Mutations in a nanobody designed against 7,8-dihydroneopterin aldolase

Target, 7,8-dihydroneopterin aldolase: MDLVLIESLGVDTVIGVYDWERTITQRLVLDLELATDIRPAAASDDIAQTLDYAAISQRIAGFATEHAFALVETFAERLATTLREEFGIAWLRLTVRKPGAVAAAAAVGVTIVRGTRPEAT

Starting nanobody, numbered sequentially along the chain: EVQLVESGGGLVQPGGSLRLSCAASGFTLSKHLNSWVRQAPGKGLEWIGRIGKDGYKDYNPSLKSLVTISRDNSKNTLYLQMNSLRAEDTATYYCATTILTSGYKAETYWGQGTTVTVSS

Structure prediction before any mutation:
């Protein structure tokens, strides 16, 4: 299964249940694995034949400013749905980390997998 | 050239009502998260509530019965309706909008504020 990777993408969003969290943005750190067949792009050396990870990354940053969820779980679920629908992504893994949420931990977060794995060739 | 301008503040009697406006220019308000925040003299910022791109509203539980947020997309304007005002509601009221700047950073833009004084 070929994957396009977006690693350690920082985005700013309003997230959390506490009053102080509702008045500021906090940075979430995202990792994405996006299933796609890379052979057409590789065969033609044509950017139009691959997932546009720059456009996807910009959409994620925009999504983050459009919403103010309480839970990282909600952020992850809604983002995954948005990306799969808008970019036609059959399968993805998304990890969302909230640094500093627990003082003793570097981050807490969730990993989700959504969609149907493409068959291997 | 992103601007937010609050208006409609002033002196109001206890028990009265007031509607604040926040006119936005340089961007489309309905495409972003919009918030109202207040600061009483000598106090920190207190979040009042927000309205999202999808129109979902969320309020500070301590203020929920007193305030209503609305947005008129045709006028690019955010509103805060306040009812049953008390002396403790005396504050400077700000609107704020979070906008994605160039790159992957978001920035929150604030208006200059409008002052509401509730005097007995």
């Amino acid at each position: 299964m070929d994957l396009v990777l977006i690693e350690s993408l920082g985005v700013d969003t309003v997230i959390g249940v506490y009053d102080w969290e509702r008045t500021i943005t906090q940075r979430l750190v995202l990792d994405l694995e996006l299933a796609t067949d890379i052979r057409p792009a590789a065969a033609s050396d044509d950017i139009a034949q691959t997932l546009d990870y720059a456009a996807i990354s910009q959409r994620i940053a925009g999504f983050a400013t459009e919403h103010a969820f309480a839970l990282v779980e909600t952020f992850a679920e809604r983002l995954a749905t948005t990306l799969r629908e808008e970019f036609g992504i059959a399968w993805l893994r998304l990890t969302v980390r909230k640094p500093g949420a627990v003082a003793a931990a570097a981050a807490v977060g969730v990993t989700i997998v959504r969609g149907t794995r493409p068959e291997a060739t | 050239e992103v601007q937010l301008v609050e208006s409609g503040g002033g002196l109001v009697q206890p028990g009265g009502s007031l509607r604040l406006s926040c006119a936005a220019s340089g961007f489309t308000l309905s495409k972003h998260l919009n918030s109202w925040v207040r600061q009483a003299p000598g106090k920190g910022l207190e979040w009042i509530g927000r309205i999202g791109k999808d129109g979902y509203k969320d309020y500070n539980p301590s203020l929920k019965s007193l305030v209503t947020i609305s947005r008129d997309n045709s006028k690019n304007t955010l509103y805060l309706q306040m009812n049953s005002l008390r002396a403790e509601d005396t504050a400077t009221y700000y609107c704020a909008t979070t906008i994605l700047t160039s790159g992957y950073k978001a920035e929150t833009y604030w208006g200059q504020g409008t002052t509401v004084t509730v005097s007995s």

All structures and binding outcomes here were predicted by modelling, and none was measured.

The first design carried I99S in CDR3 of the nanobody. The starting sequence could not be placed reliably on the target, so Ile99 had no assignable contacts. Swapping in serine was predicted to weaken binding. The variant's placement was also uncertain, leaving the loss unexplained, and Ile99 stayed.

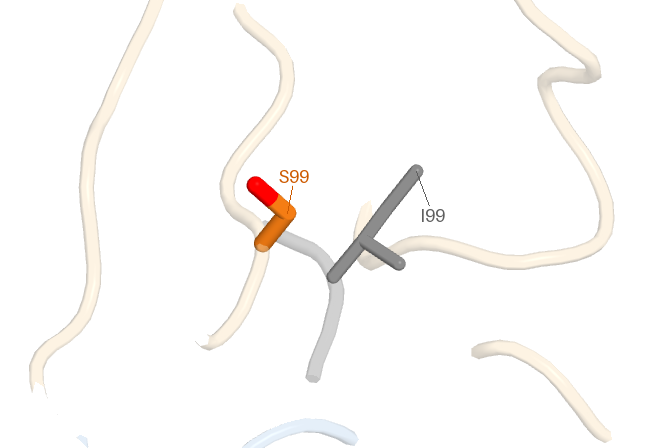
I99S, with the old side chain gray and the new one orange; target residues, blue in the close-ups, were too distant to draw here. Throughout, dashed lines are the polar contacts of just the one model drawn; only those that persist from model to model count as bonds in the text.

T98L changed the neighbouring CDR3 residue, Thr98, whose contacts were likewise unknown. Following this mutation, the target was predicted to be bound better. The nanobody now took up a defined position, with Leu98 against target Thr13 and Thr65, whose methyl groups probably suited a nonpolar neighbour. This design became the parent sequence.

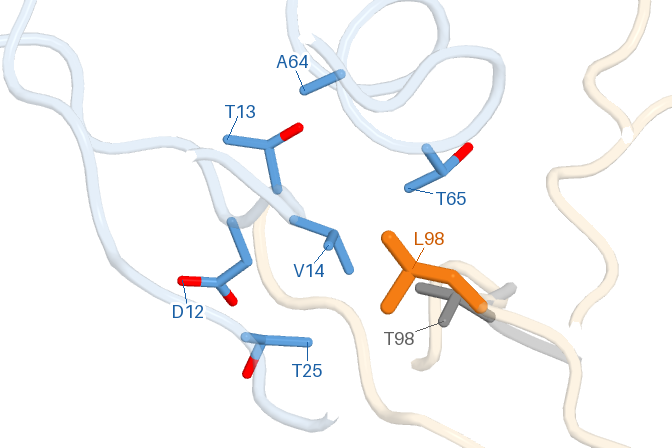
T98L among target Thr13, Val14, Thr25 and Thr65.

In CDR1, H32Y replaced a histidine that only grazed target Thr65. When evaluated, the mutation helped predicted binding. Tyr32 rested against Thr65, suggesting that the larger ring reached a surface the histidine had hardly covered. It was kept.

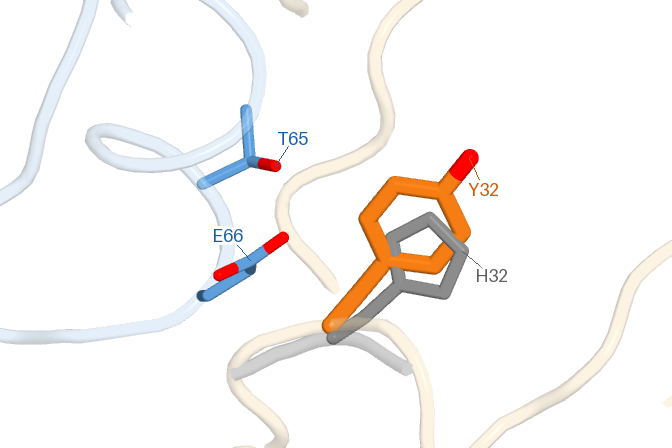
H32Y beside target Thr65 and Glu66.

The next design combined K53D in CDR2 with Y104N in CDR3. Lys53 lay against target Glu66, forming a salt bridge and a backbone hydrogen bond with it, and was also near the positive Arg59. Tyr104 leaned on Ser57 and Gln58 of a target helix. The pair appeared highly detrimental to predicted binding, and no dependable complex emerged. Putting a negative charge beside Glu66 and removing the aromatic ring could each have contributed. Neither mutation was kept.

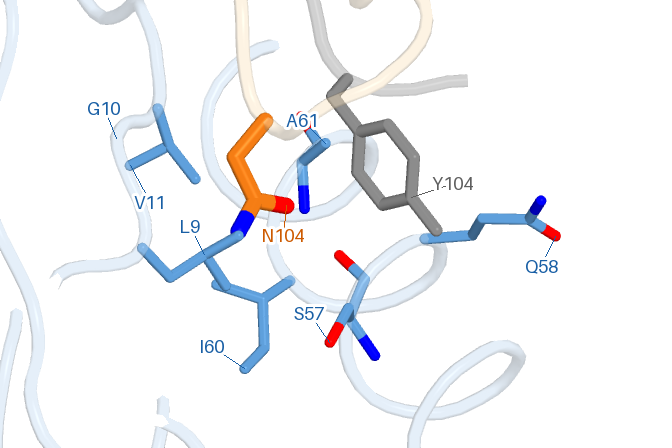
Y104N laid onto the parent's pose, near target Leu9, Ser57, Gln58 and Ala61.

K53S changed only the lysine paired with target Glu66. The variant's modelled binding underperformed the parent sequence. Ser53 retained the packing and backbone hydrogen bond, and binder Arg50 gained contact with target Arg22, but the salt bridge was gone. The charge pair therefore seemed to matter, and Lys53 stayed.

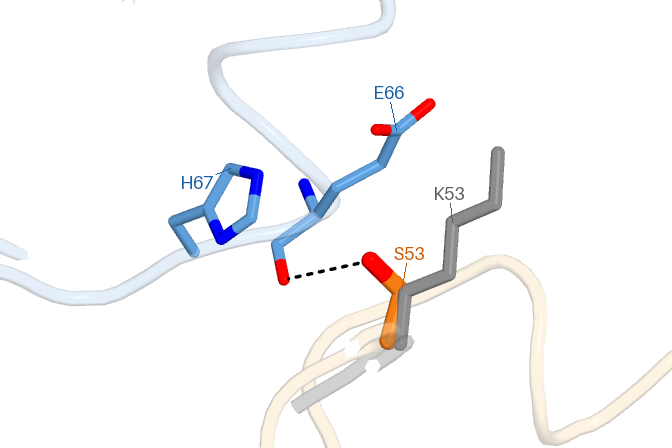
K53S beside target Glu66 and His67.

Y104N was then paired with A106N. Tyr104 sat on target Ser57 and Gln58, while the backbone of Ala106 hydrogen-bonded to target Asp12. Swapping in both asparagines was predicted to leave a far weaker binder. With no reliable placement, the cause was uncertain, although both poorly placed designs containing Asn104 had given up the aromatic ring. The parent sequence was unchanged.

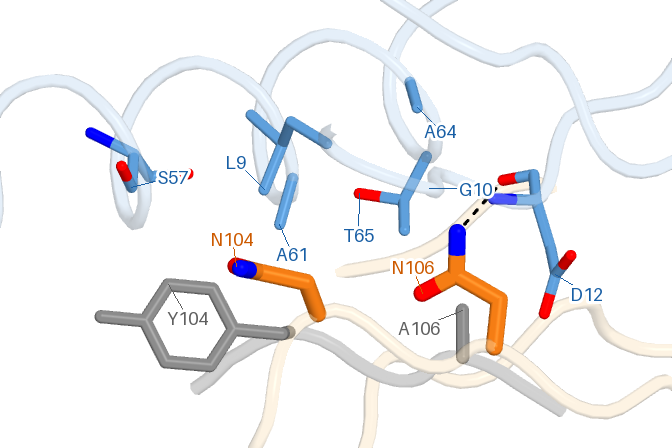
Y104N and A106N near target Leu9, Asp12, Ser57 and Ala61.

Y104F and K105R were tried together, altering the tyrosine on target Ser57 and Gln58 and a lysine that only brushed target Asp12 and Arg27. Following these mutations, the target was expected to be bound better than by the parent sequence. Phe104 kept the helix contacts and added target Leu9. Arg105 formed a salt bridge with Asp12 and lay against Arg27 despite their like charges. Either the more hydrophobic ring or the new charge pair could have supplied the gain, and both were carried forward.

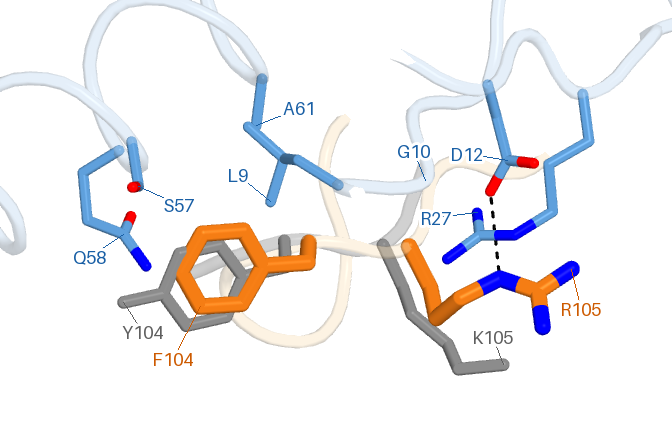
Y104F and K105R with target Leu9, Asp12, Arg27, Ser57 and Gln58.

Also in CDR3, I99L and T108I replaced an isoleucine in marginal contact with target Thr65 and a threonine hydrogen-bonded to target Thr25. On evaluation, the pair helped computed binding. Leu99 remained peripheral, whereas Ile108 covered target Thr23, Ile24 and Thr25. Elsewhere, binder Tyr32 eased away from Thr65, binder Leu98 lost a contact with Thr25, and binder Lys53 sat close to target Arg59. The broader nonpolar contact of Ile108 may have outweighed these costs and the lost hydrogen bond, but it was not tested alone. Both mutations joined the parent sequence.

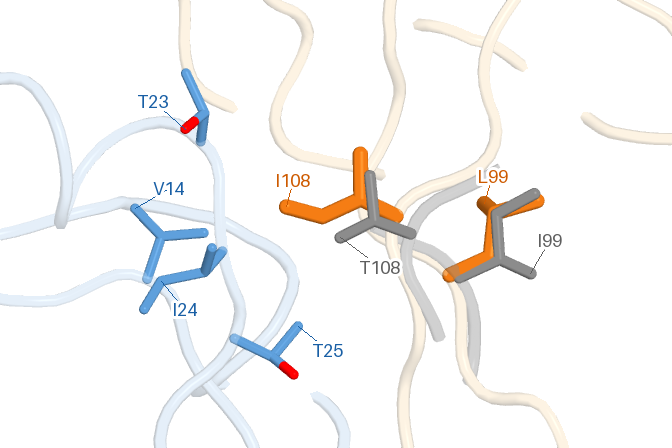
T108I and I99L with target Val14, Thr23, Ile24 and Thr25.

D54I and G103A altered CDR2 and CDR3 together. Asp54 formed a salt bridge with target Arg78, and Gly103 was just within reach of target Gln58 and Ala61. The combination appeared strongly detrimental to modelled binding, and the nanobody's position became uncertain. Trading a paired charge for a hydrophobic group was a plausible cause, though the alanine could not be ruled out. Both were dropped.

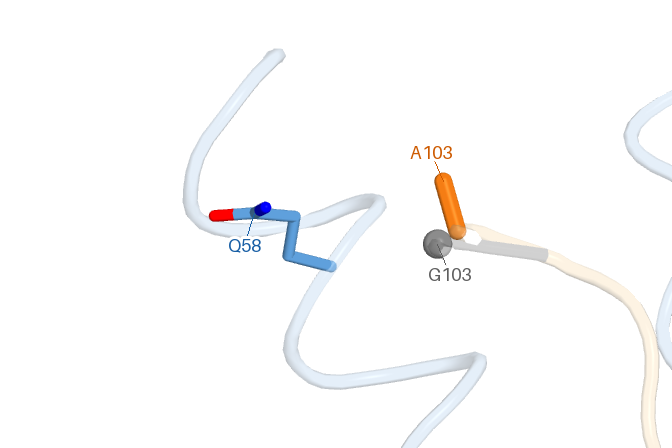
G103A beside target Gln58.

Y32W and G52M enlarged two lightly engaged residues: Tyr32 skimmed target Thr65 and Glu66, and Gly52 in CDR2 skimmed Glu66. This variant's predicted binding fell far below that of the parent sequence. Trp32 packed against Thr65 and Met52 against target His67 and Ala68, but binder Asp54 lost its salt bridge to target Arg78. The added bulk may have shifted CDR2, costing more than the new contacts provided. The design was discarded.

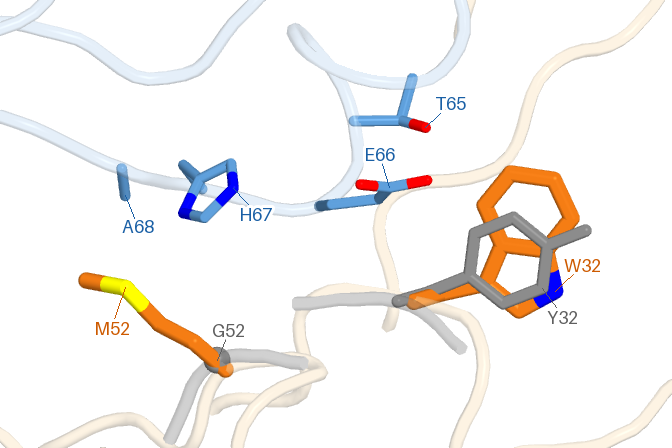
G52M and Y32W along target Thr65, Glu66, His67 and Ala68.

L33T came with A106R. Leu33 in CDR1 nestled against target Val14 and Ala68 and shared a backbone hydrogen bond with Thr65, while the Ala106 backbone bonded to target Asp12. Swapping in the pair left a much weaker binder in the prediction, with no trustworthy pose. Lost hydrophobic packing at 33 or crowding at 106 might have been responsible. Neither mutation was retained.

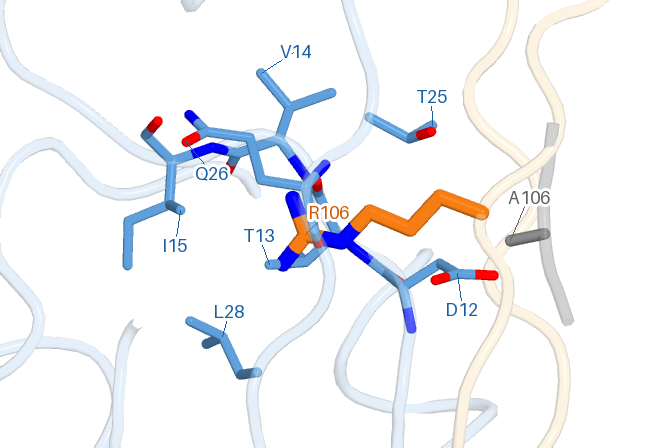
A106R laid onto the parent's pose, near target Asp12, Thr13, Val14 and Thr25.

F104S removed the ring that contacted target Leu9, Ser57, Gln58 and Ala61, at a residue whose backbone bonded to target Arg27. Following this mutation, the target was predicted to be bound less well than by the parent sequence. Ser104 touched target Val11 and hydrogen-bonded to Arg27 and the Gly10 backbone. These contacts apparently could not replace the ring's broad packing, so Phe104 stayed.

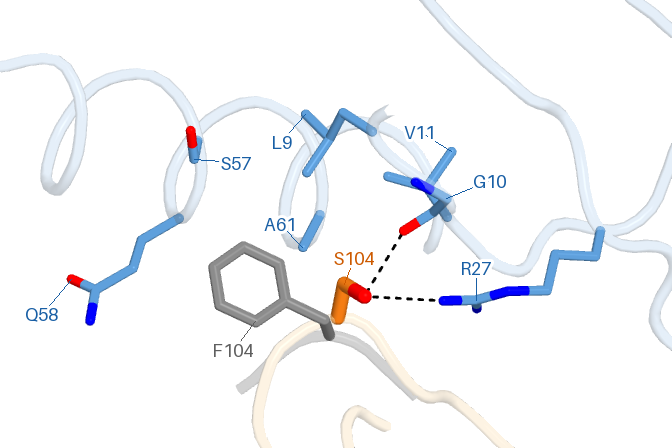
F104S among target Leu9, Gly10, Val11, Arg27, Ser57 and Gln58.

L98F enlarged the leucine seated on target Thr13 and Thr65. When evaluated, it hurt predicted binding severely. Phe98 kept those neighbours and reached target Asp12, Val14 and Thr25, and binder Arg50 gained a hydrogen bond to the target Ala68 backbone. However, binder Lys53 lost its backbone bond to target Glu66, suggesting that the ring was too bulky and disturbed the fit elsewhere. Leu98 was retained.

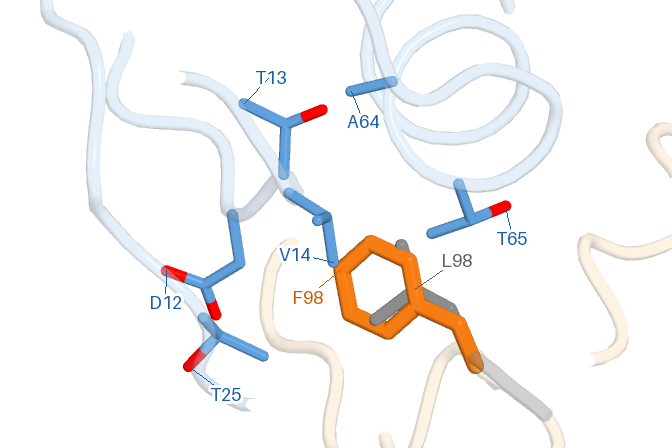
L98F among target Asp12, Thr13, Val14, Thr25 and Thr65.

L33H replaced the leucine lying against target Val14 and Ala68. It appeared detrimental to computed binding. His33 preserved those contacts and the backbone bond to target Thr65 while adding target His67, and binder Arg50 bonded to the Ala68 backbone. The contacts alone did not explain the decline, though a polar ring may have suited this nonpolar patch less well. Leu33 stayed.

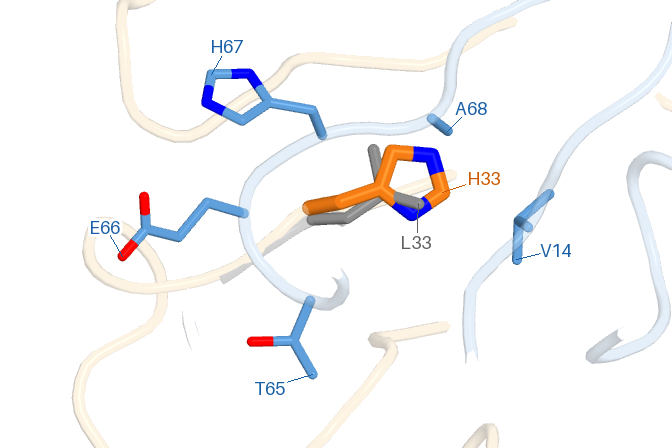
L33H near target Val14, Thr65, His67 and Ala68.

G52D and G103L gave side chains to two glycines, Gly52 at the fringe of target Glu66 and Gly103 at the fringe of target Gln58 and Ala61. The variant's predicted binding outperformed the parent sequence. Asp52 contacted and hydrogen-bonded to target His67, while Leu103 settled against Gln58. Each plausibly filled unused space, although their contributions could not be separated. Both were carried forward.

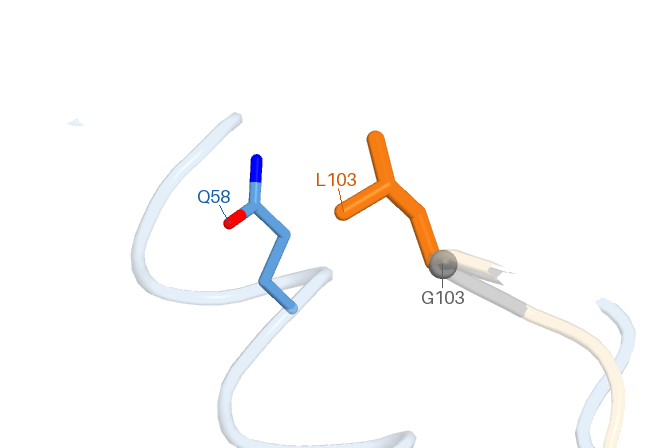
G103L beside target Gln58.

L98P put proline in place of the leucine on target Thr13 and Thr65. Swapping it in was predicted to leave about as good a binder. Pro98 kept only the Thr65 contact, but binder Tyr32 regained packing with Thr65 and binder Leu33 reached target His67, which may have compensated. The parent sequence kept Leu98.

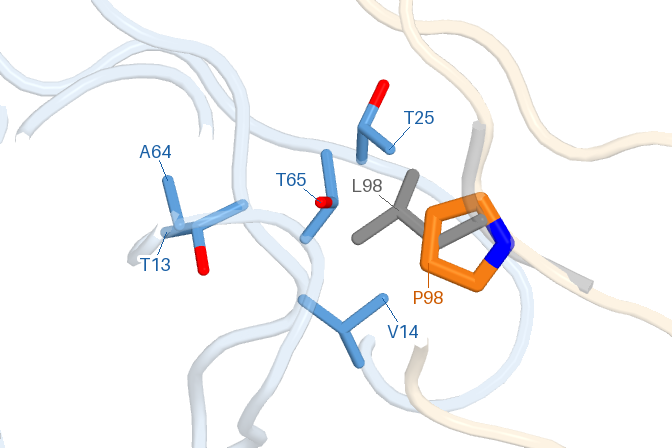
L98P among target Thr13, Val14, Thr25 and Thr65.

The best design carried H32Y, G52D, T98L, I99L, G103L, Y104F, K105R and T108I. It had a confidently modelled interface and was predicted to bind far better than the starting nanobody.

Its sequence: EVQLVESGGGLVQPGGSLRLSCAASGFTLSKYLNSWVRQAPGKGLEWIGRIDKDGYKDYNPSLKSLVTISRDNSKNTLYLQMNSLRAEDTATYYCATLLLTSLFRAEIYWGQGTTVTVSS

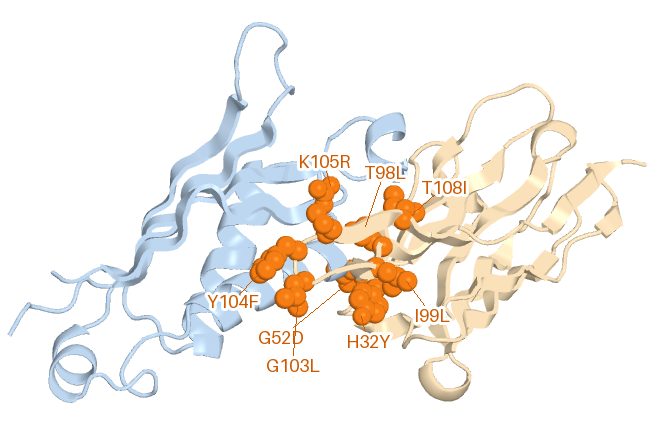
The whole final complex, with the target pale blue, the nanobody pale orange and the side chains that differ from the start as orange spheres.

Overall, the predictions favored nonpolar side chains sized to their sites. These were Leu33 on target Val14 and Ala68, leucine or proline at 98 by target Thr65, and Phe104 on target Leu9, Ser57 and Gln58. Ile108 along target Thr23 to Thr25 and Leu103 on target Gln58 fitted this pattern, though each arrived with another mutation. Binder Leu100 added packing on target Ala61 and Thr65, and framework Val37, Trp47 and Trp110 covered the target's Arg22 and Thr23.

Around that packing, the predictions favored matched polar partners, most directly a positive Lys53 for target Glu66. The best model also paired binder Asp54 with target Arg78, Arg105 with target Asp12, and Asp52 with target His67, and used the backbones of binder residues 33, 53, 104 and 106 for hydrogen bonds. The predictions disfavored losing the CDR2 salt bridges, placing histidine at 33 or a small polar residue at 104, and adding bulk such as Phe98 that gained local contacts while disrupting established ones.